User: How does a nanobody grip a site that pairs an exposed, partly acidic strand with a largely nonpolar helix face? The target is acyl-coenzyme A thioesterase 13.

Target sequence: MEWQMEEEEDQEVTLVSAAPEKVICEMKVEEQHANKTGTLHGGLTATLVDSISTMALLCSERGLPGVSVDMNITYMSPAKIGEEIVITAQILKQGRTLAFATVDLTNKATGKLIAQGRHTKHLGN

Starting nanobody: QVQLQESGGGLVQAGGSLRLSCAASGSLSSNAFMGWYRQAPGKQREFVAISVGGFKIIAGSVKGRFTISRDNAKNTVYLQMNSLEPEDTAVYYCNVRDGGVKYWGQGTQVTVSA

The two are predicted to dock like this:
């Protein structure tokens, strides 16, 4: 029971491109992604910022996933069930111990910005 | 050290199904990326699917036909391939990325005949 619920809520995103320090994915907003008002959960947006920026870091030269230090998310407009979103993660700077990334969520059809995240990760030694 | 063993490849008719498995020996962190790449004759290795942190990332060319799943207790990742097409013919490689280290399996051949 518990494992079924957790695995049934695993989120599938489609990779559009993966390059060093830049990853672009897409996802269709479906009922399991939405709150009661029919729009993308803010918590899922935060999880996308975390996971896709980490993938961008893993695609970089050093390939270190790091651990989160700070994550800031500005929610700008809703994404409704049935809409497709584009998730663009980009590493802005990777120093020896810290990496700084952005993740933009945009409406695929209109290009309108849904949310923007900034994620700072500690890379360790 | 992590060693990867793929299984489940073979010959199948178009429209058929196969399930690939990749078992990792040794310790992996819960944040390890586990997934699949493939390489057709004369082409570059291309991404198929990856599982990490509650997300499944899948290539657009196989969306709706292939499903990745993971059993953390067994350190095993699976690729369920449905509605196979001749262009899916390739060697499929398991890939694991953990702590900045990349591990590759030896590959398993998948051949889809028309």
């Amino acid at each position: 029971m518990e494992w079924q619920m957790e695995e049934e809520e695993d989120q599938e995103v489609t990779l559009v491109s993966a390059a060093p320090e830049k990853v672009i994915c897409e996802m269709k907003v479906e009922e399991q992604h939405a709150n009661k008002t029919g729009t993308l959960h803010g918590g899922l947006t935060a999880t996308l910022v975390d996971s896709i920026s980490t993938m961008a870091l893993l695609c970089s030269e050093r390939g270190l996933p790091g651990v989160s230090v700070d994550m800031n998310i500005t929610y700008m407009s809703p994404a409704k069930i049935g809409e497709e979103i584009v998730i663009t993660a980009q590493i802005l700077k990777q120093g020896r111990t810290l990496a700084f990334a952005t993740v933009d969520l945009t409406n695929k059809a209109t290009g309108k910005l849904i949310a923007q995240g900034r994620h700072t990760k500690h890379l360790g030694n | 050290q992590v060693q990867l063993q793929e299984s489940g490849g073979g010959l199948v008719q178009a429209g058929g199904s196969l399930r690939l498995s990749c078992a990792a020996s040794g310790s992996l962190s819960s944040n390890a990326f586990m997934g699949w790449y493939r390489q057709a004759p004369g082409k570059q290795r291309e991404f198929v699917a990856i599982s990490v942190g509650g997300f499944k990332i899948i290539a657009g060319s196989v969306k709706g036909r292939f499903t990745i799943s993971r059993d953390n207790a067994k350190n095993t990742v699976y690729l369920q391939m449905n509605s196979l097409e001749p262009e899916d013919t390739a060697v499929y490689y398991c890939n694991v990325r953990d702590g900045g280290v990349k591990y590759w399996g030896q590959g398993t051949q998948v051949t889809v005949s028309a």

Expert: Such a strand offers backbone hydrogen bonds, while the helix offers surface to bury. The starting binder's CDR2 pairs with the strand at target Gln11, Val13 and Leu15, and also reaches the helix. Numbering is sequential along each chain, with no antibody scheme. All structures and binding outcomes here are computed, not measured. Each trial is compared with the parent sequence, the best design so far.

User: The first trial makes p.Ile50Leu, p.Gly54Arg and p.Ile57Gln in CDR2. Ile50 grazes target Met55, Gly54 pairs with Gln11, and Ile57 rests on Val13, Leu15 and Met55. Does this favour or disfavour binding?

Expert: It disfavours predicted binding, and no reliable pose emerges. Glutamine may suit that nonpolar patch poorly, but any of the substitutions could be responsible.

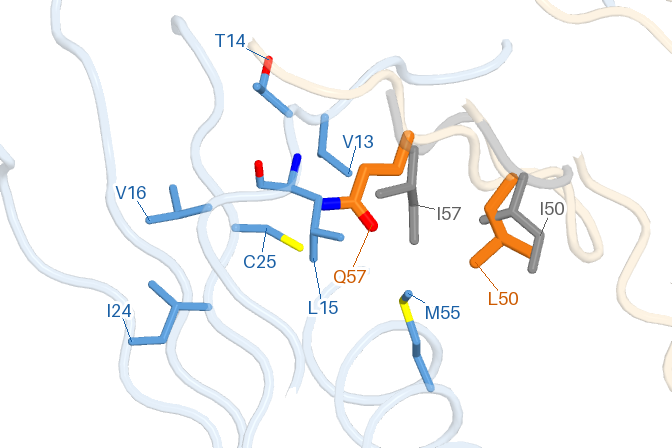
Substitutions p.Ile57Gln and p.Ile50Leu, overlaid on the parent pose near target Val13, Leu15 and Met55, with old side chains gray, new ones orange and target residues blue. The close-ups each come from a single predicted structure, whose polar contacts are dashed; some don't hold up in repeat predictions, and the text doesn't count them.

User: Do p.Phe33Pro in CDR1 and p.Gly100Ser and p.Lys102Ala in CDR3 make the binder stick better? Phe33 contacts target Leu58, Gly100 skims the Arg62 to Pro65 loop, and Lys102 has no lasting partner.

Expert: Yes, predicted binding improves greatly, and this becomes the parent sequence. Pro33 contacts target Leu58 and Pro65, Ser100 brushes Leu64 and Leu123, and Ala102 stays free. Binder Val52 and Arg97 gain hydrogen bonds to target Ser51 and Gly63 respectively, and Lys56 meets Glu12. Compact proline may allow closer seating, though its contribution is not isolated.

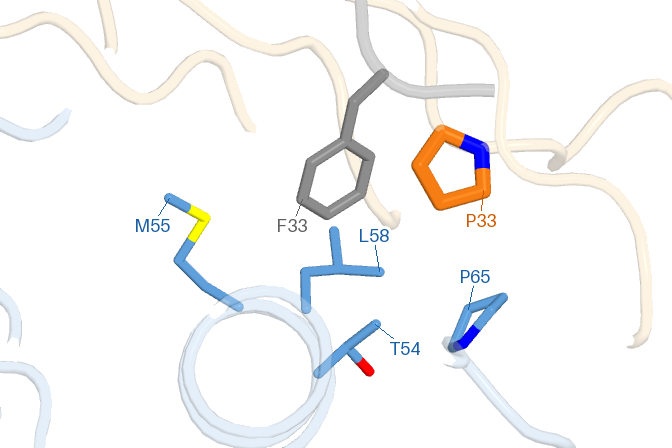
Substitution p.Phe33Pro beside target Leu58 and Pro65.

User: Good or bad for binding: p.Ile50Phe, p.Gly54Ala and p.Ile58Thr? Ile50 now contacts target Met55, Gly54 grazes Gln11 and Ser51, and Ile58 lies against Glu12 while pairing with Val13 and Leu15.

Expert: Very bad, by prediction. Phe50 contacts target Leu58 instead, and Ala54 pairs with Gln11. Thr58 keeps its backbone bonds but loses Glu12, while binder Ile57 leaves Val13. Backbone pairing alone seems insufficient.

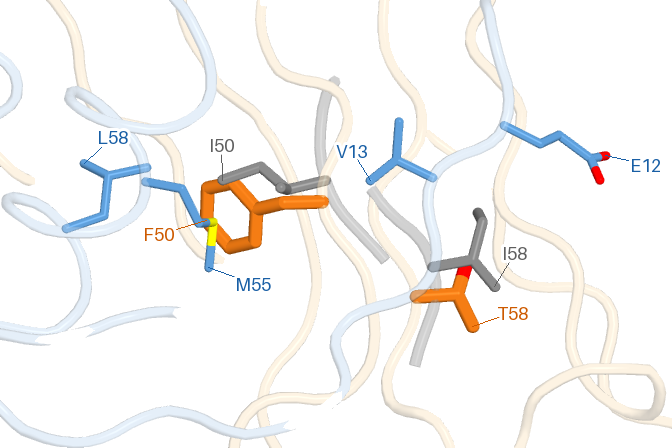
Substitutions p.Ile58Thr and p.Ile50Phe near target Glu12, Met55 and Leu58.

User: Does a variant with p.Gly54Ala and p.Ile58Ala, removing that same glycine and the isoleucine over target Glu12, lose affinity?

Expert: Yes, predicted affinity falls. Ala54 only brushes the target. Ala58 still pairs with the strand, but neither it nor binder Lys56 contacts Glu12. A short side chain probably leaves the strand less covered, although Ala54 may share the cost.

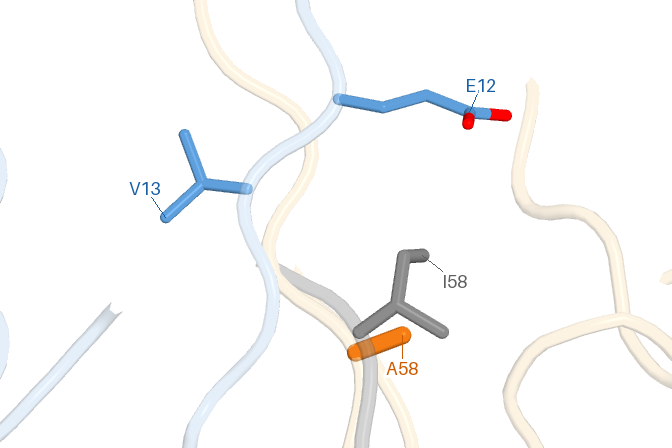
Substitution p.Ile58Ala beside target Glu12 and Val13.

User: Comment on p.Ile57Glu, p.Arg97Lys and p.Ser100Arg. Ile57 sits among target Val13, Leu15, Ile52 and Met55. Arg97, in CDR3, contacts Leu58 and Pro65 and bonds to Gly63's backbone, while Ser100 grazes Leu64 and Leu123.

Expert: They strongly disfavour modelled binding, leaving no dependable pose. Burying a carboxylate among nonpolar residues is costly, which makes Glu57 the likeliest suspect.

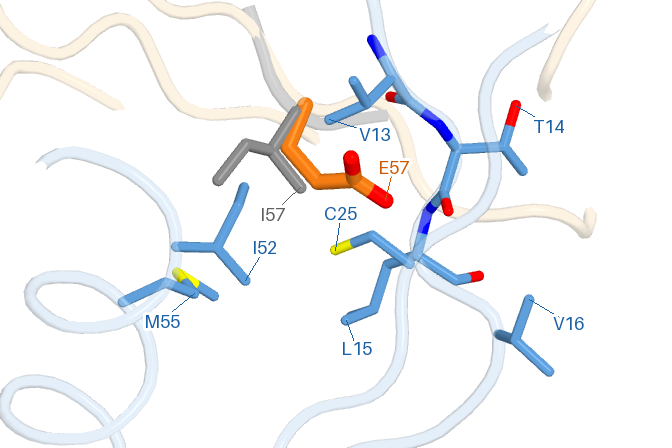
Substitution p.Ile57Glu overlaid on the parent pose among target Val13, Leu15, Ile52 and Met55.

User: Gly53's backbone hydrogen-bonds to target Ser51. Does p.Gly53Leu improve binding?

Expert: No, predicted binding stays roughly where it was, and the parent sequence stands. Leu53 keeps the bond and adds contact with target Asp50, Ser51 and Thr54. Covering these polar residues with hydrocarbon apparently earns little.

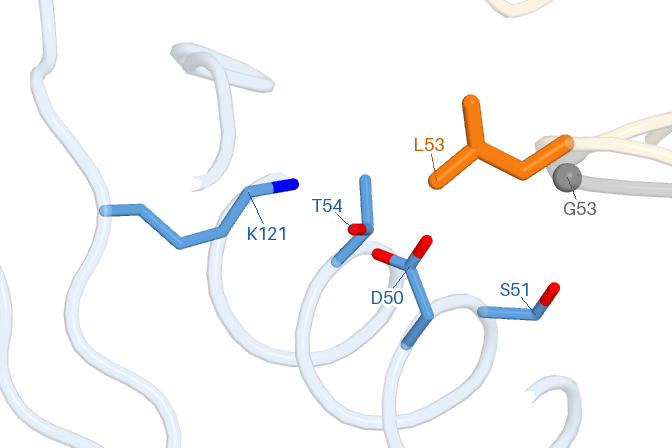
Substitution p.Gly53Leu beside target Asp50, Ser51 and Thr54.

User: Are p.Phe55Tyr, p.Lys56Ala and p.Arg97Asn good or bad? Phe55 fits between the target strand and Leu44, Thr47, Leu48 and Ser51. Lys56 pairs with Gln11 and Val13 and contacts Glu12, and Arg97 holds Leu58, Gly63 and Pro65.

Expert: Bad, as modelled, and the pose shifts. Tyr55 keeps some packing and makes a backbone hydrogen bond with target Glu9, Ala56 pairs with Asp10 instead, and Asn97 retains only Pro65. Binder Pro33 and Val52 also lose contacts. The altered strand pairing and shorter reach at 97 may both matter.

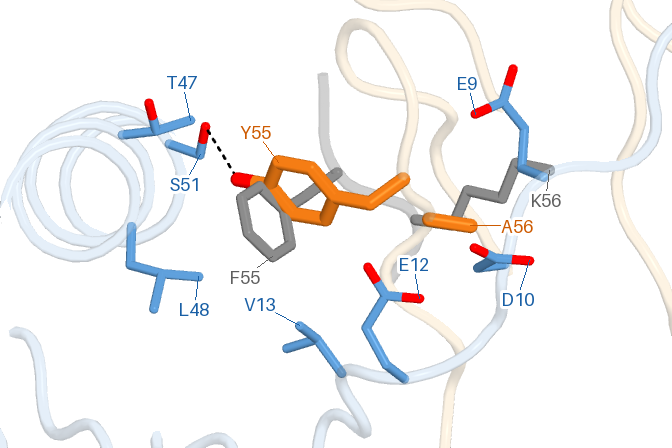
Substitutions p.Phe55Tyr and p.Lys56Ala near target Glu9, Asp10, Val13 and Leu48.

User: Is affinity lost with p.Ile57Val, p.Arg97Lys and p.Gly99Gln? Ile57 spans the target's strand and helix, Arg97 bonds to Gly63, and Gly99 skims Leu64 and Pro65.

Expert: Yes, some loss is predicted. Val57 keeps target Val13 and Leu15 but misses Ile52 and Met55. Lys97 retains only Leu58, and Gln99 still just skims the loop. Valine may be too short, and lysine may replace the guanidinium poorly.

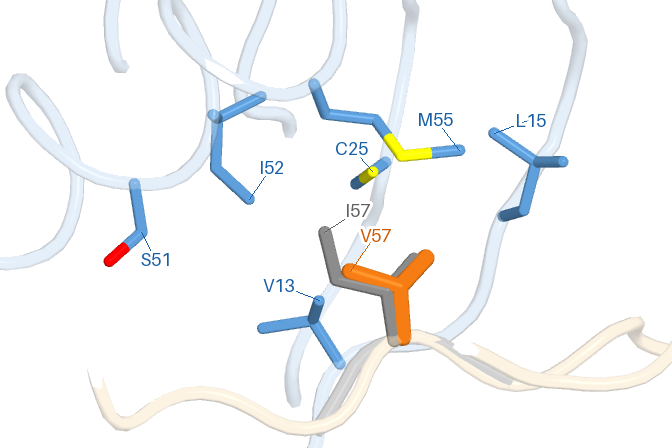
Substitution p.Ile57Val near target Val13, Leu15, Ile52 and Met55.

User: Do p.Gly53Thr and p.Ile57Phe favour binding? They replace the glycine bonded to target Ser51 and the isoleucine in the nonpolar patch.

Expert: They are predicted to disfavour it. Thr53 only brushes target Thr47, while Phe57 gains Leu48 and Ser51 but loses Leu15. The pose moves, making new contacts but pulling binder Pro33 from Pro65 and Val52 from Ser51 and Thr54. Either ring bulk or threonine's branching could displace CDR2.

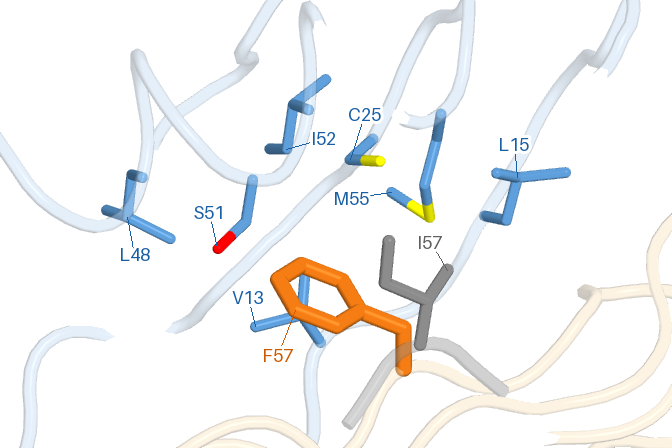
Substitution p.Ile57Phe among target Val13, Leu48, Ile52 and Met55.

User: Does p.Gly53Met alone, at that link to target Ser51, make the binder stick better?

Expert: No, predicted binding is much worse. Met53 contacts target Asp50 but loses the Ser51 bond, and binder Val52 and Pro33 lose contacts too. Leucine preserved that bond, so backbone placement seems more important than size. The contacts do not reveal why methionine disturbs it.

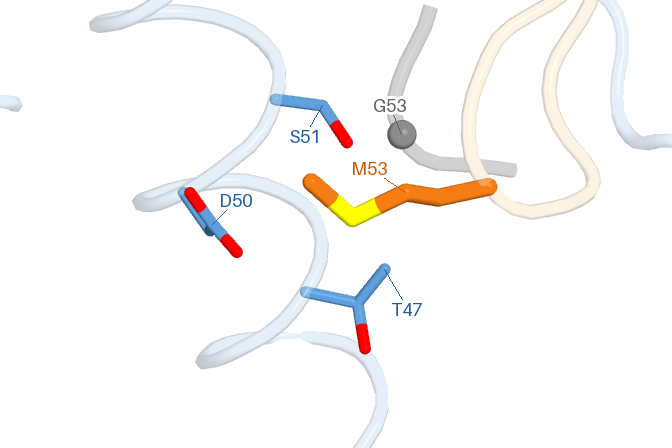
Substitution p.Gly53Met near target Thr47, Asp50 and Ser51.

User: Good or bad: p.Val52Thr, p.Gly53Leu and p.Phe55Asn? Val52 and Gly53 bond to target Ser51, Val52 also contacts Thr54, and Phe55 fills the groove beside Leu48.

Expert: The prediction is very bad. Thr52 and Leu53 merely graze target Ser51, and Asn55 hydrogen-bonds to it but abandons the other groove contacts. Binder Lys56 and Ile57 also lose packing. Since Leu53 is tolerated alone, the polar replacements are the likelier cause.

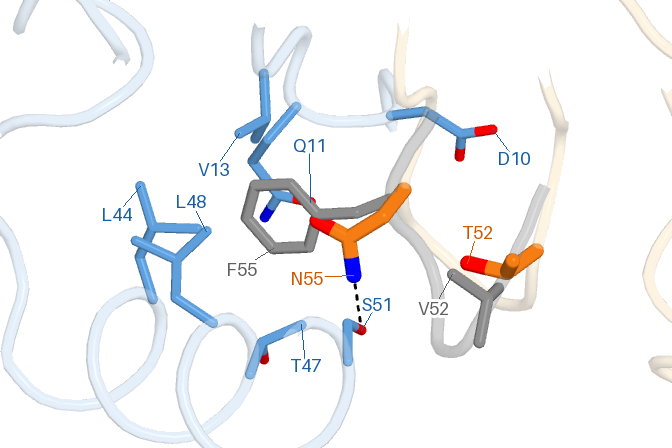
Substitutions p.Phe55Asn and p.Val52Thr near target Val13, Leu48 and Ser51.

User: Pro33 rests on target Leu58 and Pro65, and Ile57 on the nonpolar patch. Do p.Pro33Trp and p.Ile57Pro cost affinity?

Expert: Yes, predicted affinity drops sharply, with no trustworthy pose. Proline lacks an amide hydrogen and could distort the paired strand, while tryptophan could crowd the target loop.

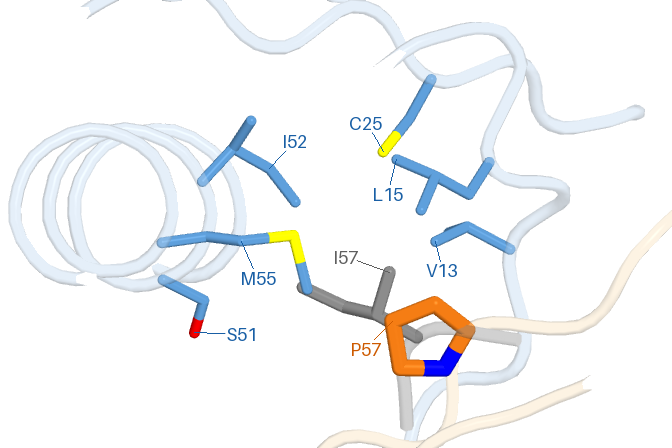
Substitution p.Ile57Pro with target Val13, Leu15, Ile52 and Met55.

User: Comment on p.Val52Gln, where valine contacts target Ser51 and Thr54 and bonds to Ser51 through its backbone.

Expert: It disfavours computed binding. Gln52 hydrogen-bonds to target Ser51 but loses the packing. The pose shifts, binder Pro33, Lys56 and Ile57 each lose a contact, and Arg97 approaches the like-charged target Lys121. This position seems to prefer a nonpolar side chain.

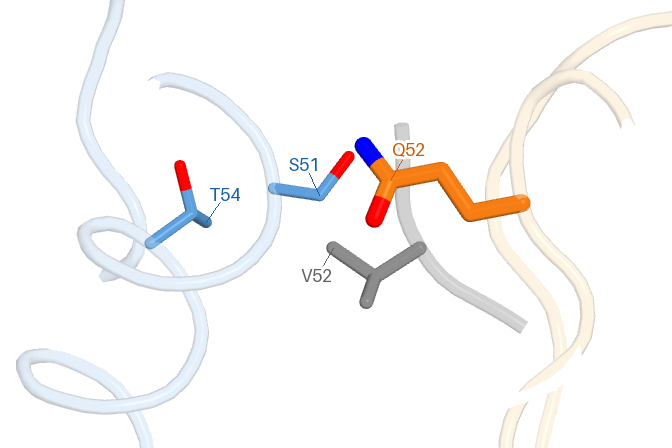
Substitution p.Val52Gln beside target Ser51 and Thr54.

User: Do p.Val52Ile and p.Lys56Arg improve binding? Valine lies on target Ser51 and Thr54, while lysine pairs with Gln11 and Val13 and contacts Glu12.

Expert: Yes, predicted binding improves, and both enter the parent sequence. Binder Ile52 contacts only target Thr54, Arg56 keeps the pairing without Glu12, and Ile57 leaves Val13. The contacts do not explain the gain, though both substitutions preserve side-chain character.

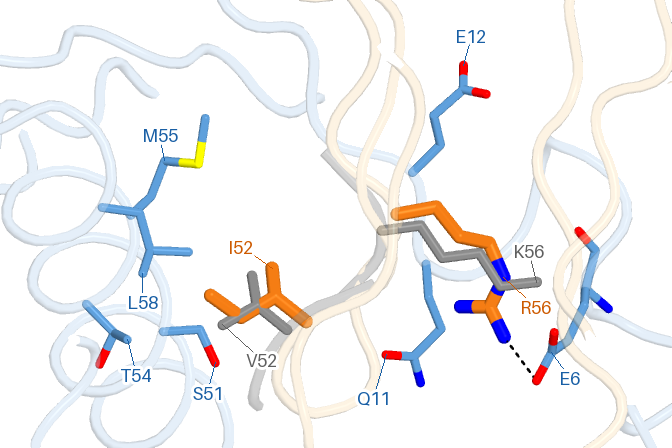
Substitutions p.Lys56Arg and p.Val52Ile near target Gln11, Glu12 and Thr54.

User: Arg56 pairs with target Gln11 and Val13. Is the reversal p.Arg56Lys good or bad?

Expert: Bad, in the predictions, so arginine itself helps in this background. Lys56 makes the same backbone bonds. Guanidinium may better complement the target's nearby acidic stretch, but no steady salt bridge appears.

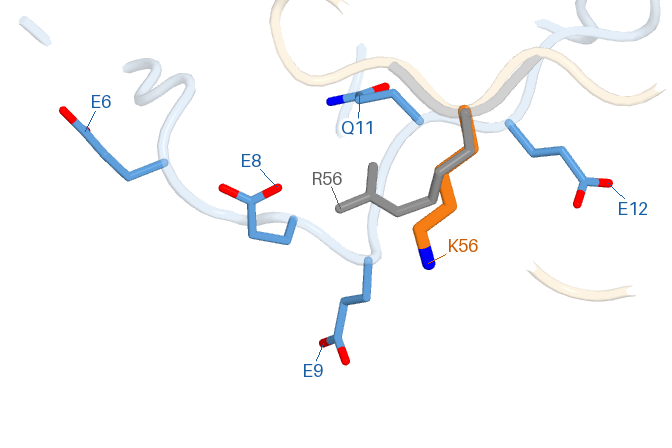
Substitution p.Arg56Lys near target Glu6, Glu8, Glu9 and Glu12.

User: Does the p.Ile58Leu, p.Gly99Arg and p.Ser100Asn variant lose affinity? Ile58 covers target Glu12 and pairs with the strand, while Gly99 and Ser100 graze Leu64.

Expert: No, predicted affinity is about preserved, and the parent sequence stays. Leu58 reproduces isoleucine's contacts, Arg99 and Asn100 remain peripheral, and binder Ile57 trades target Ile52 for Val13. Leucine seems large enough to cover the strand.

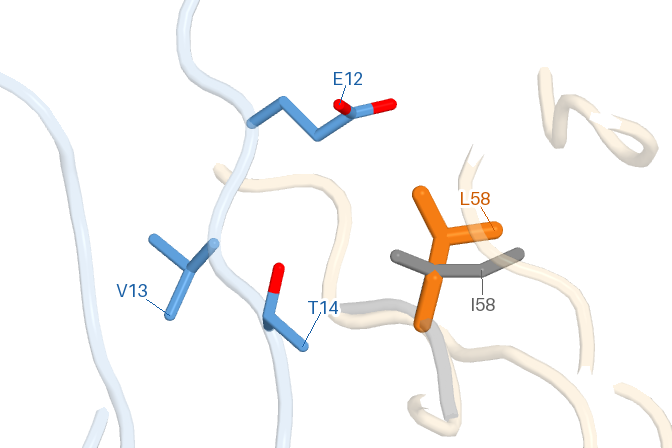
Substitution p.Ile58Leu beside target Glu12, Val13 and Thr14.

User: Do p.Ile52Pro, p.Arg56Glu and p.Ile57Met favour or disfavour binding? Binder Ile52 contacts target Thr54, Arg56 pairs with the strand, and Ile57 contacts target Leu15, Ile52 and Met55.

Expert: They heavily disfavour predicted binding, and no convincing pose remains. Glu56 may be repelled by the acidic stretch, and proline may bend CDR2. Methionine's effect cannot be separated from theirs.

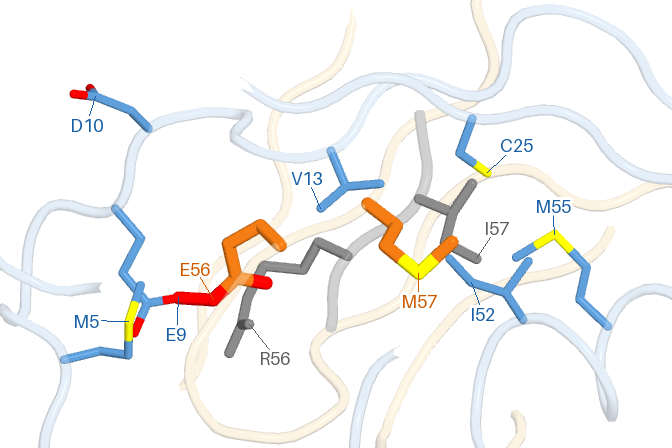
Substitutions p.Arg56Glu and p.Ile57Met overlaid on the parent pose near target Glu9, Asp10, Val13 and Met55.

User: Phe55 contacts target Gln11, Val13, Leu44, Thr47, Leu48 and Ser51. Does p.Phe55Val make the binder stick better?

Expert: Yes, modelled binding improves, making this the parent sequence. Val55 keeps target Val13, Thr47, Leu48 and Ser51, while binder Ile52 gains a backbone bond to Ser51 and packing against Ser51 and Met55. A smaller nonpolar group probably lets CDR2 settle against the helix.

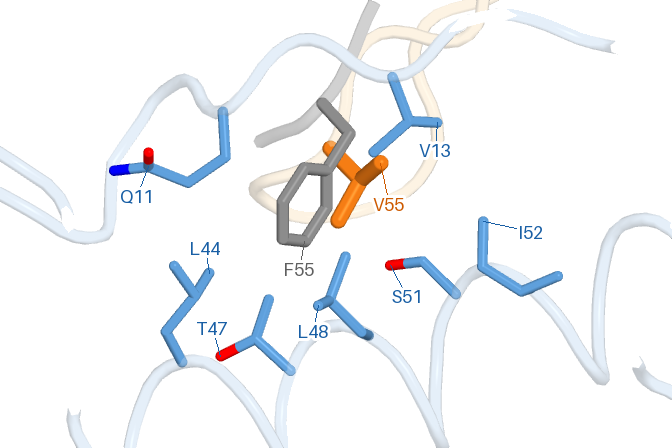
Substitution p.Phe55Val among target Val13, Thr47, Leu48 and Ser51.

User: Which design is best overall, and what does this target want?

Expert: The best carries p.Phe33Pro, p.Val52Ile, p.Phe55Val, p.Lys56Arg, p.Gly100Ser and p.Lys102Ala. It is predicted to bind far better than the start, with a confidently modelled interface.

Final sequence: QVQLQESGGGLVQAGGSLRLSCAASGSLSSNAPMGWYRQAPGKQREFVAISIGGVRIIAGSVKGRFTISRDNAKNTVYLQMNSLEPEDTAVYYCNVRDGSVAYWGQGTQVTVSA

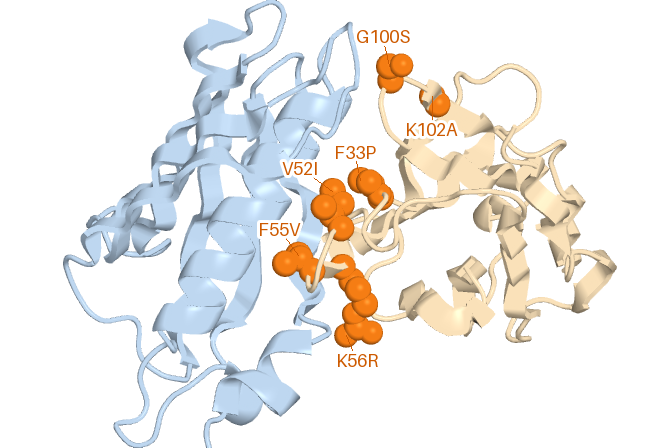
The whole final complex, with the target pale blue, the binder pale orange and side chains that differ from the start as orange spheres.

The predictions favour a CDR2 that pairs with the target strand through binder Gly54, Arg56 and Ile58, with arginine preferred over lysine at 56 and isoleucine or leucine at 58 covering target Glu12. They favour aliphatic side chains toward the helix: isoleucine at 52, compact valine at 55, and isoleucine at 57 bridging target Val13, Leu15, Ile52 and Met55. Binder Pro33 and Arg97 hold target Leu58 and the adjoining loop, while framework Phe47 and Lys63 support the strand at Leu15 and Thr14.

Position 53 accepts glycine or leucine, and 99 and 100 appear tolerant. The predictions argue against methionine at 53 and glutamine at 52. Less certainly, because these substitutions come in combinations, they disfavour polar groups at 55 or 57, an acid at 56, proline within CDR2, small residues at 58, and replacing Gly54 or Arg97.